# Substitutions in a minibinder against a bacterial DUF2237 domain-containing protein

The target is a bacterial DUF2237 domain-containing protein.

Target sequence: MEMDESINVFGEALVGCGGDPVTGFFRDNKCNTSPQDVGSHTICIEASQQFLEFSRFKGNDLSTPRPEFNFDGIKPGDTWCLCAERWLEAYQGDRAPRVHLRKTHIKALEVVPIEILKKYALDLS

Starting binder sequence: MSEEIVEKVVDLFREYGDAVGGPSLAQLSDLVEYLYEKKGLSAEEIVDVLLEAKDRLSPSASWYIFFEKMFGNDREKVRKLVKEVLEKL

Predicted structure:
Amino acid sequence: MEMDESINVFGEALVGCGGDPVTGFFRDNKCNTSPQDVGSHTICIEASQQFLEFSRFKGNDLSTPRPEFNFDGIKPGDTWCLCAERWLEAYQGDRAPRVHLRKTHIKALEVVPIEILKKYALDLS
Amino acid sequence: MSEEIVEKVVDLFREYGDAVGGPSLAQLSDLVEYLYEKKGLSAEEIVDVLLEAKDRLSPSASWYIFFEKMFGNDREKVRKLVKEVLEKL
């Protein structure tokens, strides 16, 4: 399986998204992706309570542990490599979480325009 | 092949769509380990369960699409993944 080039939305080296909990399509704590990443897990978020409740309501429950997938659940404040379509869904429902642009893979822009992501950025000056 | 286990895996694939950073090889590897360690399945039984669960999914389901992209219709590729996961345990 071949990983796409590890670059962020600015065309710079992709910065790591976290490490507690472990995240990323490759479980390398970066929002790296490949053609096999159907969900495009490319947007590094900081989870909020509001987003987590919305996500559960929409069928993307990130709060409940799933031992079958070695997943302990996400709490507010945790960073996570979120499916780009799920971020867009939350944005349309006025519940999108904040994002780290330097930790967000450039492929996210195939789903969400940069100008929309910038409105939620934690890492702009 | 246990129908109960197959139905559980189908439910996981349907319910978990793109949740938990998946579908991904990491999630699939964790599921393989779970089936081996917690359900006591052999490598061949795990392959059978995964392929049967995939076949029960809608072709539009994210896990069906992921499985097609990773393995196509190649049972040997699925077996290779399962064996590689179990060798690391």
């Amino acid at each position: 399986m071949e990983m796409d080039e590890s670059i962020n939305v600015f065309g710079e080296a992709l910065v790591g998204c976290g490490g507690d909990p472990v995240t990323g399509f490759f479980r390398d704590n970066k929002c790296n992706t490949s053609p096999q990443d159907v969900g495009s897990h490319t947007i590094c978020i900081e989870a909020s309570q509001q987003f987590l409740e919305f996500s559960r309501f929409k069928g993307n429950d990130l709060s409940t542990p799933r031992p079958e997938f070695n997943f302990d659940g996400i709490k507010p404040g945790d960073t996570w490599c979120l499916c780009a379509e799920r971020w867009l869904e939350a944005y349309q429902g006025d519940r999108a979480p904040r994002v780290h642009l330097r930790k967000t893979h450039i492929k996210a822009l195939e789903v969400v325009p940069i100008e929309i992501l910038k409105k939620y950025a934690l890492d702009l000056s | 092949m246990s129908e109960e286990i197959v139905e559980k895996v189908v439910d996981l694939f349907r319910e978990y769509g793109d949740a938990v950073g998946g579908p991904s090889l990491a999630q699939l590897s964790d599921l393989v380990e779970y089936l081996y360690e917690k359900k006591g399945l052999s490598a061949e039984e795990i392959v059978d369960v995964l392929l049967e669960a995939k076949d029960r999914l809608s072709p539009s389901a994210s896990w069906y699409i992921f499985f097609e992209k990773m393995f196509g219709n190649d049972r040997e590729k699925v077996r290779k993944l399962v064996k590689e996961v179990l060798e690391k345990l």

All structures and outcomes here are computational predictions, judged at the binding interface, and none has been measured.

## Asp30Glu and Phe66Leu

After Asp30Glu and Phe66Leu, the interface is predicted to be about as stable as in the starting design. In binder helix 2, the longer Glu30 still rests against target Phe69 and Asn70 but loses the salt bridge to target Arg27. In helix 4, Leu66 keeps the contact with target Phe25 and adds target Gln36. The effects may be small or may cancel, and neither substitution is kept.

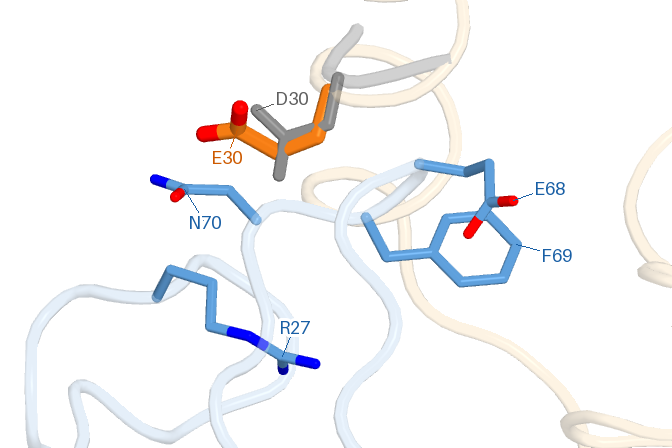
Asp30Glu beside target Arg27, Glu68, Phe69 and Asn70, with the old side chain gray, the new one orange and target residues blue. Each close-up shows one of several predicted models, with close polar atoms joined by dashes; the description keeps to bonds found in a majority of the models.

## Ala19Val

The Ala19Val variant is predicted to bind about as strongly as the starting design. Ala19, in a binder loop, only grazes target Asn60, whereas the branched valine settles against it. Extra nonpolar contact with this polar residue apparently offers little, and alanine stays.

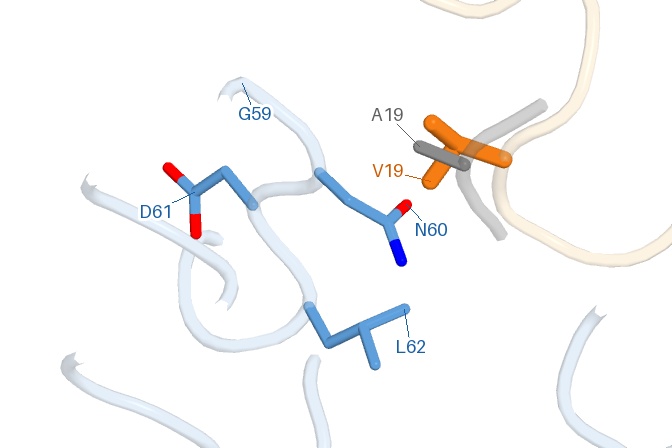
Ala19Val beside target Gly59, Asn60, Asp61 and Leu62.

## Leu12Arg and Leu25Tyr

Calculations indicate that Leu12Arg with Leu25Tyr disfavors complex formation. Beforehand, Leu12 in binder helix 1 lies against target Glu68, and Leu25 in helix 2 against target Met1. An arginine could in principle pair with that glutamate, but the variant cannot be placed reliably on the target, so its contacts offer no explanation. Both leucines stay.

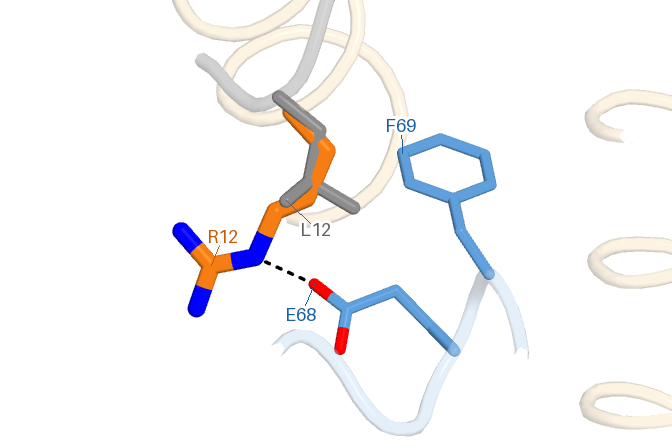
Leu12Arg beside target Glu68 and Phe69.

## Ser24Thr

Computationally, the binder carrying Ser24Thr binds more favorably than the starting design. Ser24, in the loop before binder helix 2, touches target Phe25, while threonine, with its added methyl group, also reaches target His41. New hydrogen bonds run from the backbone of binder Gly21 to target His41 and Asn60, and from that of binder Ala26 to target Arg27, although binder Tyr16 loses its hydrogen bond to target Arg66 and its contact with target Phe69.

Threonine's branched side chain may steady the loop in a shape that presents its backbone to the target. This variant becomes the best design so far.

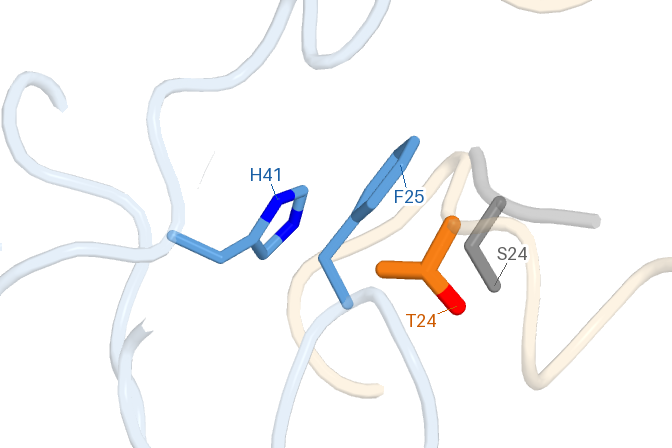
Ser24Thr beside target Phe25 and His41.

## Leu12Ala and Phe66Asn

The predicted affinity with Leu12Ala and Phe66Asn falls far below that of the best design so far. In that design, binder Leu12 meets target Glu68 and Phe69, and binder Phe66 meets target Phe25. The variant has no trustworthy bound arrangement. Both substitutions remove nonpolar surface next to an aromatic ring of the target, a plausible cost, but their shares cannot be separated. Neither is kept.

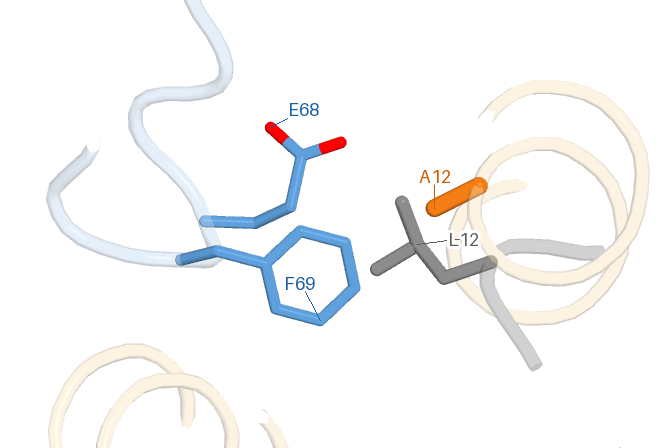
Leu12Ala beside target Glu68 and Phe69.

## Leu12Gly and Lys69Ala

Binding after Leu12Gly and Lys69Ala is predicted to be greatly reduced. Glycine removes the side chain that meets target Glu68 and Phe69, and tends to loosen helices. In binder helix 4, alanine removes most of the long lysine chain lying along target Gln36 and Val38. Either loss could matter, but the modelled complex is too uncertain to tell, and the pair is dropped.

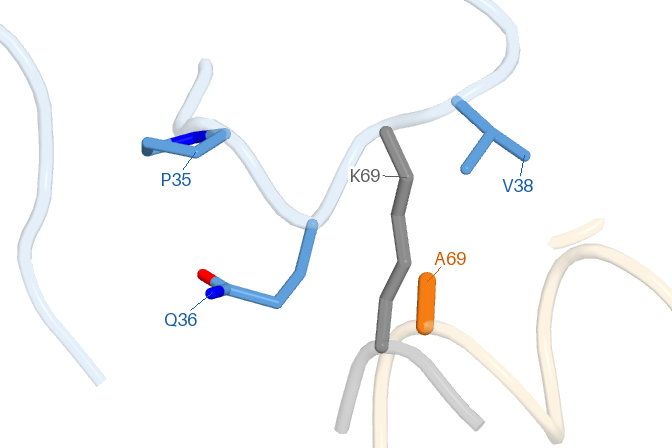
Lys69Ala beside target Pro35, Gln36 and Val38.

## Tyr34Arg

After Tyr34Arg, the interface is predicted to be far less stable. Tyr34, in binder helix 2, lies against target Glu68. Arginine offers a complementary charge, yet no dependable placement on the target emerges. The broad aromatic ring may matter more here than charge, and tyrosine stays.

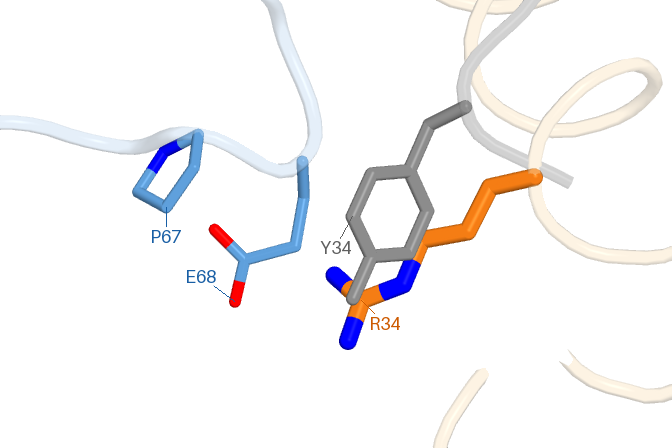
Tyr34Arg beside target Pro67 and Glu68.

## Lys8Glu

The Lys8Glu variant is predicted to bind more weakly than the best design so far. Lys8, in binder helix 1, lies along target Glu68 and forms a salt bridge with it. Glutamate instead puts a negative charge near that same carboxylate. Trading attraction for repulsion is the likely cause, and lysine is retained.

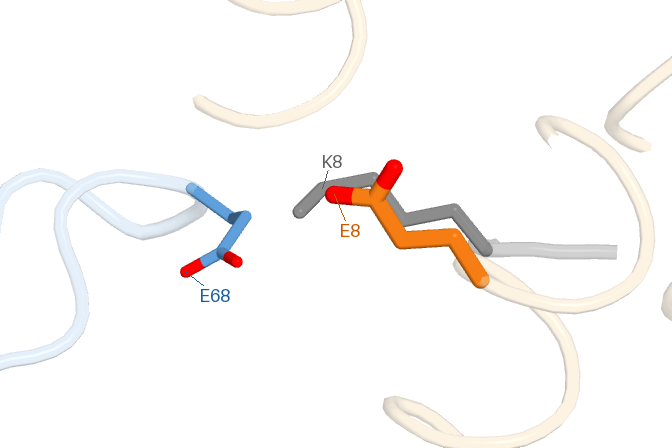
Lys8Glu beside target Glu68.

## Leu12Ser

Calculations indicate that Leu12Ser strongly disfavors complex formation. Serine still touches target Glu68 and Phe69 and even adds a hydrogen bond to the glutamate, while the backbone of binder Ala26 loses its bond to target Arg27.

Because binder position 12 changes alone, this variant isolates its importance. A small polar group seems a poor replacement for leucine's nonpolar bulk, perhaps because the new hydrogen bond merely replaces bonds to water. Leucine stays.

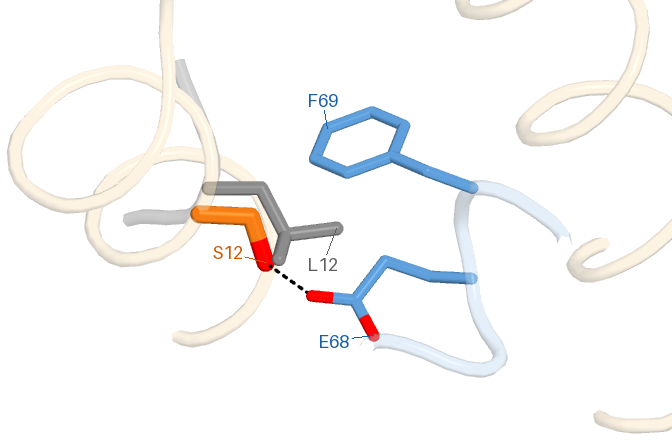
Leu12Ser beside target Glu68 and Phe69.

## Leu25Pro and Met70Tyr

Computationally, the binder carrying Leu25Pro and Met70Tyr binds less favorably than the best design so far. Binder Leu25 contacts target Met1, Phe25 and Phe26, and shares a backbone hydrogen bond with target Phe25. Proline, which has no amide hydrogen, loses that bond and the contact with target Phe26. In binder helix 4, Tyr70 keeps methionine's contact with target Met1 but not with target Gln36.

Nearby, binder Gly21, Thr24 and Ala26 also lose interactions, although the binder Ala19 backbone gains a bond to target Asn60. Either substitution could be responsible, and neither is kept.

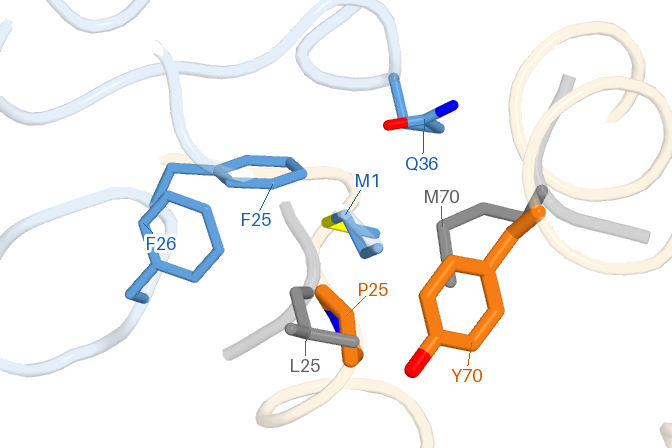
Leu25Pro and Met70Tyr beside target Met1, Phe25, Phe26 and Gln36.

## Thr24Ser and Met70Phe

The predicted affinity with Thr24Ser and Met70Phe trails that of the best design so far. Binder Phe70 touches target Met1 and Gln36, as methionine does. Binder Ser24, however, no longer reaches target His41, and backbone hydrogen bonds disappear from binder Gly21 and Leu25. Undoing Ser24Thr could be enough to explain the decline, leaving phenylalanine's own effect unknown. The pair is set aside.

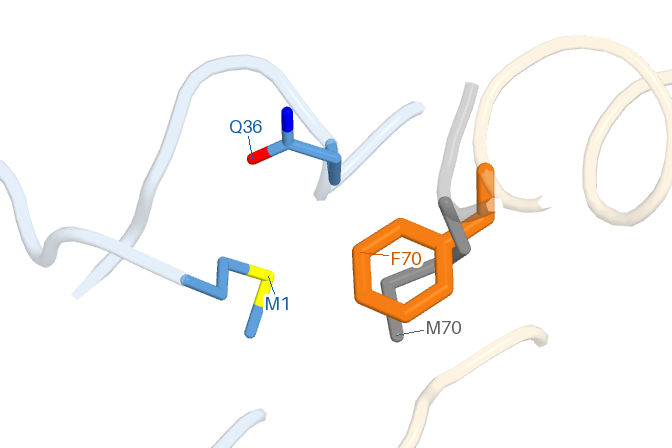
Met70Phe beside target Met1 and Gln36.

## Gln27Tyr and Lys69Thr

Binding after Gln27Tyr and Lys69Thr is predicted to drop sharply. In binder helix 2, Tyr27 keeps glutamine's contact with target Phe69 and adds packing and a hydrogen bond with target Arg27. The shorter Thr69 of the binder retains target Gln36 but misses target Val38.

Elsewhere in the binder, Tyr16 and Ala19 gain hydrogen bonds, Gly21 and Leu25 lose them, and Thr24 leaves target His41. The losses apparently outweigh the gains, though neither substitution can be singled out. Both are discarded.

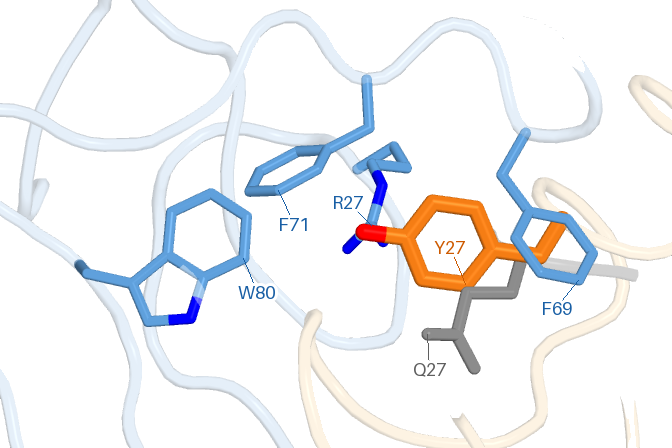
Gln27Tyr beside target Arg27, Phe69, Phe71 and Trp80.

## Tyr34Gln

After Tyr34Gln, the modelled interface is far less stable. The ring that rests on target Glu68 is gone, and the binder's position becomes too uncertain for new contacts to be read. Neutral glutamine thus fares poorly just as charged arginine does, which points to the loss of tyrosine itself as the cause. Tyrosine is retained.

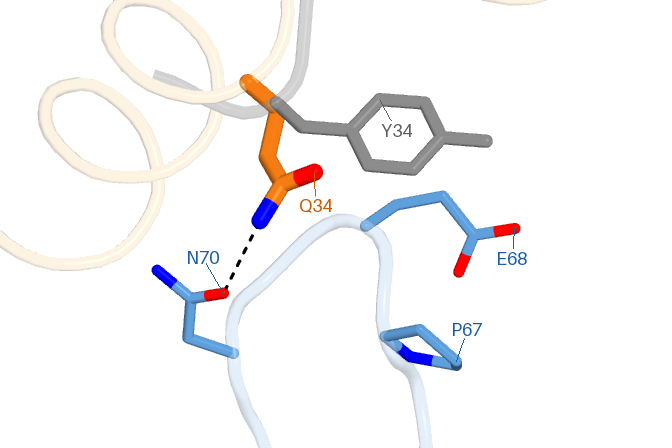
Tyr34Gln beside target Pro67, Glu68 and Asn70.

## Asp30Gly and Met70Glu

The variant with Asp30Gly and Met70Glu is predicted to bind much more weakly than the best design so far. Glycine removes the side chain that pairs with target Arg27 and touches target Phe69 and Asn70, and it may destabilize binder helix 2. Glutamate introduces a charge where binder Met70 meets target Met1 and Gln36. No reliable complex emerges to distinguish these possible causes, and neither substitution is kept.

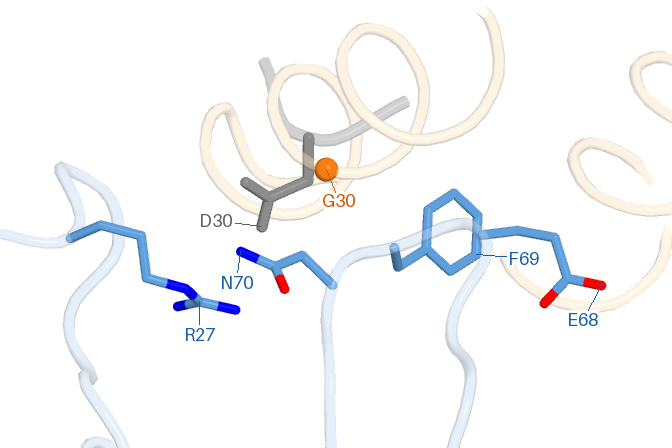
Asp30Gly beside target Arg27, Glu68, Phe69 and Asn70.

## Thr24Ser and Asp30Asn

Calculations indicate that Thr24Ser with Asp30Asn disfavors complex formation. Binder Asn30 preserves aspartate's packing but exchanges the salt bridge for hydrogen bonds to target Arg27 and the backbone of target Phe69. Binder Ser24 again loses target His41, and the binder Ala26 backbone loses its bond to target Arg27. Since serine is already the less favored residue at position 24, this does not establish a need for charge at position 30. The pair is dropped.

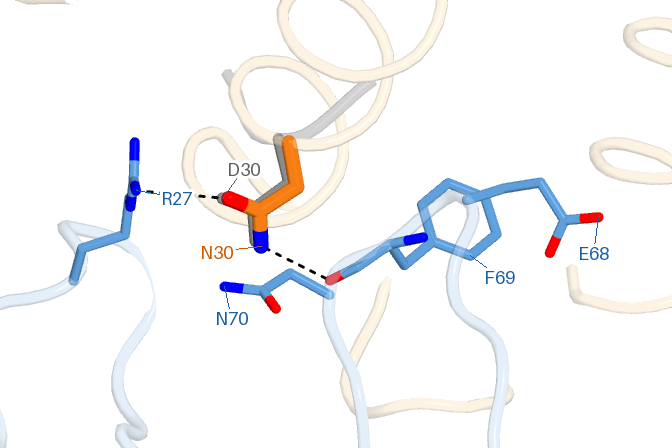
Asp30Asn beside target Arg27, Glu68, Phe69 and Asn70.

## Leu25Phe and Tyr34Lys

Computationally, the binder carrying Leu25Phe and Tyr34Lys binds far less favorably than the best design so far. The new phenylalanine reproduces leucine's contacts, including the backbone bond to target Phe25. Binder Lys34 still touches target Glu68 and adds hydrogen bonds to target Asn70 and the backbone of target Pro67.

However, neighboring binder Leu31 loses its backbone bond to target Glu68 and its contact with target Phe69. The other substitutions at position 34 make losing tyrosine the likelier cause, although Leu25Phe is not tested alone. Neither is carried forward.

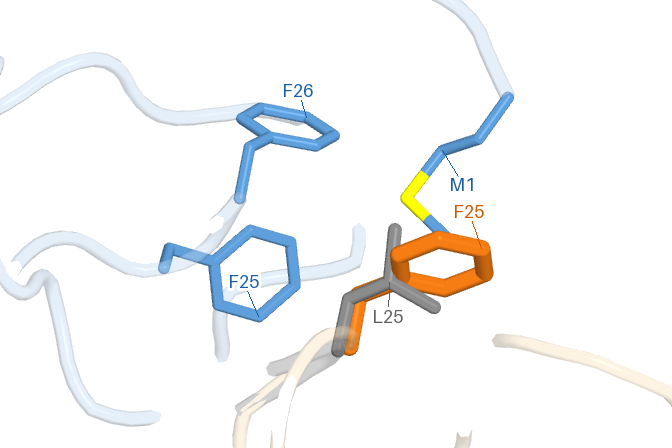
Binder Leu25Phe beside target Met1, Phe25 and Phe26.

## Ala19Asp

The predicted affinity conferred by Ala19Asp trails that of the best design so far. Alanine only brushes target Asn60, Asp61 and Arg66. Aspartate reaches in among target Leu62, Trp80, Leu82 and Cys83, forming hydrogen bonds with target Asn60, Trp80 and the Cys83 backbone.

The binder's backbone bonds shift from Gly21 to residues 17 to 19, and binder Leu31 loses contact with target Phe69. Placing a charge among largely nonpolar neighbors and rearranging the loop may cost more than the new contacts return. Alanine stays.

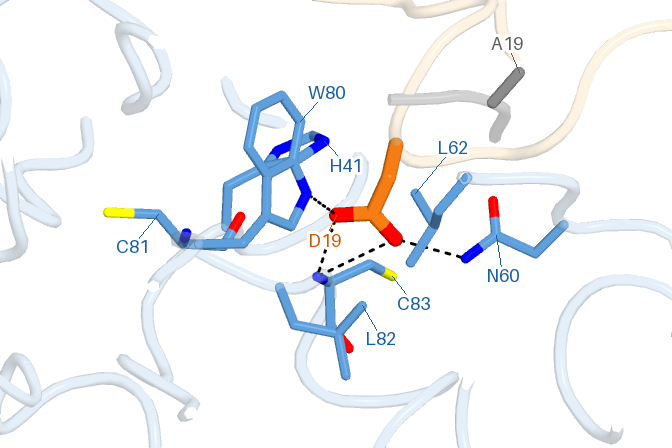
Ala19Asp, with the old binder laid onto the new pose, beside target His41, Asn60, Leu62, Trp80, Leu82 and Cys83.

## Ala19Ser and Val20Gly

Binding after Ala19Ser and Val20Gly is predicted to improve greatly. In the binder loop, Ser19 only skims target Arg66 and Phe69, while Gly20 gives up valine's packing against target Phe71 for glancing contacts with target Asp61, Leu62, Phe71 and Trp80. Elsewhere, binder Glu15 regains a salt bridge with target Arg66 that is also present in the starting design.

The direct contacts do not explain so large a gain. Glycine may relieve crowding or allow a better loop conformation, but neither substitution is tested alone. Both are kept.

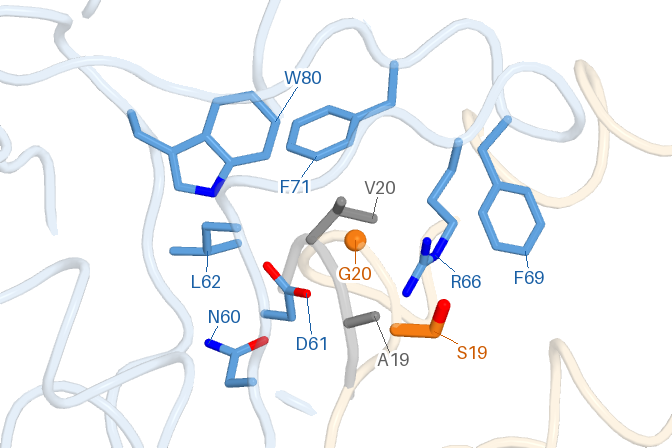
Ala19Ser and Val20Gly beside target Asn60, Asp61, Leu62, Arg66, Phe69, Phe71 and Trp80.

## The resulting design

The best design overall carries Ala19Ser, Val20Gly and Ser24Thr. It is predicted to bind far better than the starting design, and its interface is modelled with confidence.

Final binder sequence: MSEEIVEKVVDLFREYGDSGGGPTLAQLSDLVEYLYEKKGLSAEEIVDVLLEAKDRLSPSASWYIFFEKMFGNDREKVRKLVKEVLEKL

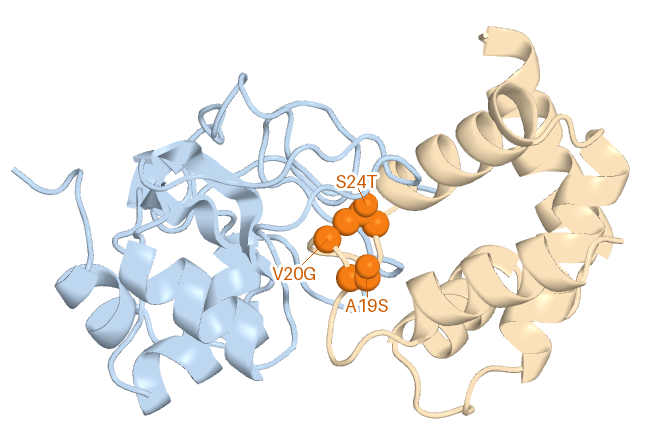
The whole final complex, with the target pale blue, the binder pale orange and the side chains that differ from the start as orange spheres.

## What this target wants from a binder

The predictions favor a binder that surrounds the target loop bearing Glu68 and Phe69. Single substitutions support a positive charge at binder position 8, leucine's nonpolar bulk at 12 and tyrosine's ring at 34. In the binder loop, they favor threonine at 24, against target Phe25 and His41. The small residues Ser19 and Gly20 are favored as a pair.

The favored design also sets nonpolar binder Leu25, Phe66 and Met70 against the patch around target Met1 and Phe25, pairs binder Asp30 with target Arg27, and lays binder Lys69 along target Gln36 and Val38. These preferences are less certain because they rest on paired substitutions, and Asp30Glu with Phe66Leu is tolerated.

The predictions argue against a negative charge at binder position 8 or 19, a small side chain at 12, and a flexible polar one at 34. They also caution against judging a substitution by its new hydrogen bonds: several variants gain them, lose backbone bonds or packing elsewhere, and are predicted to bind more weakly.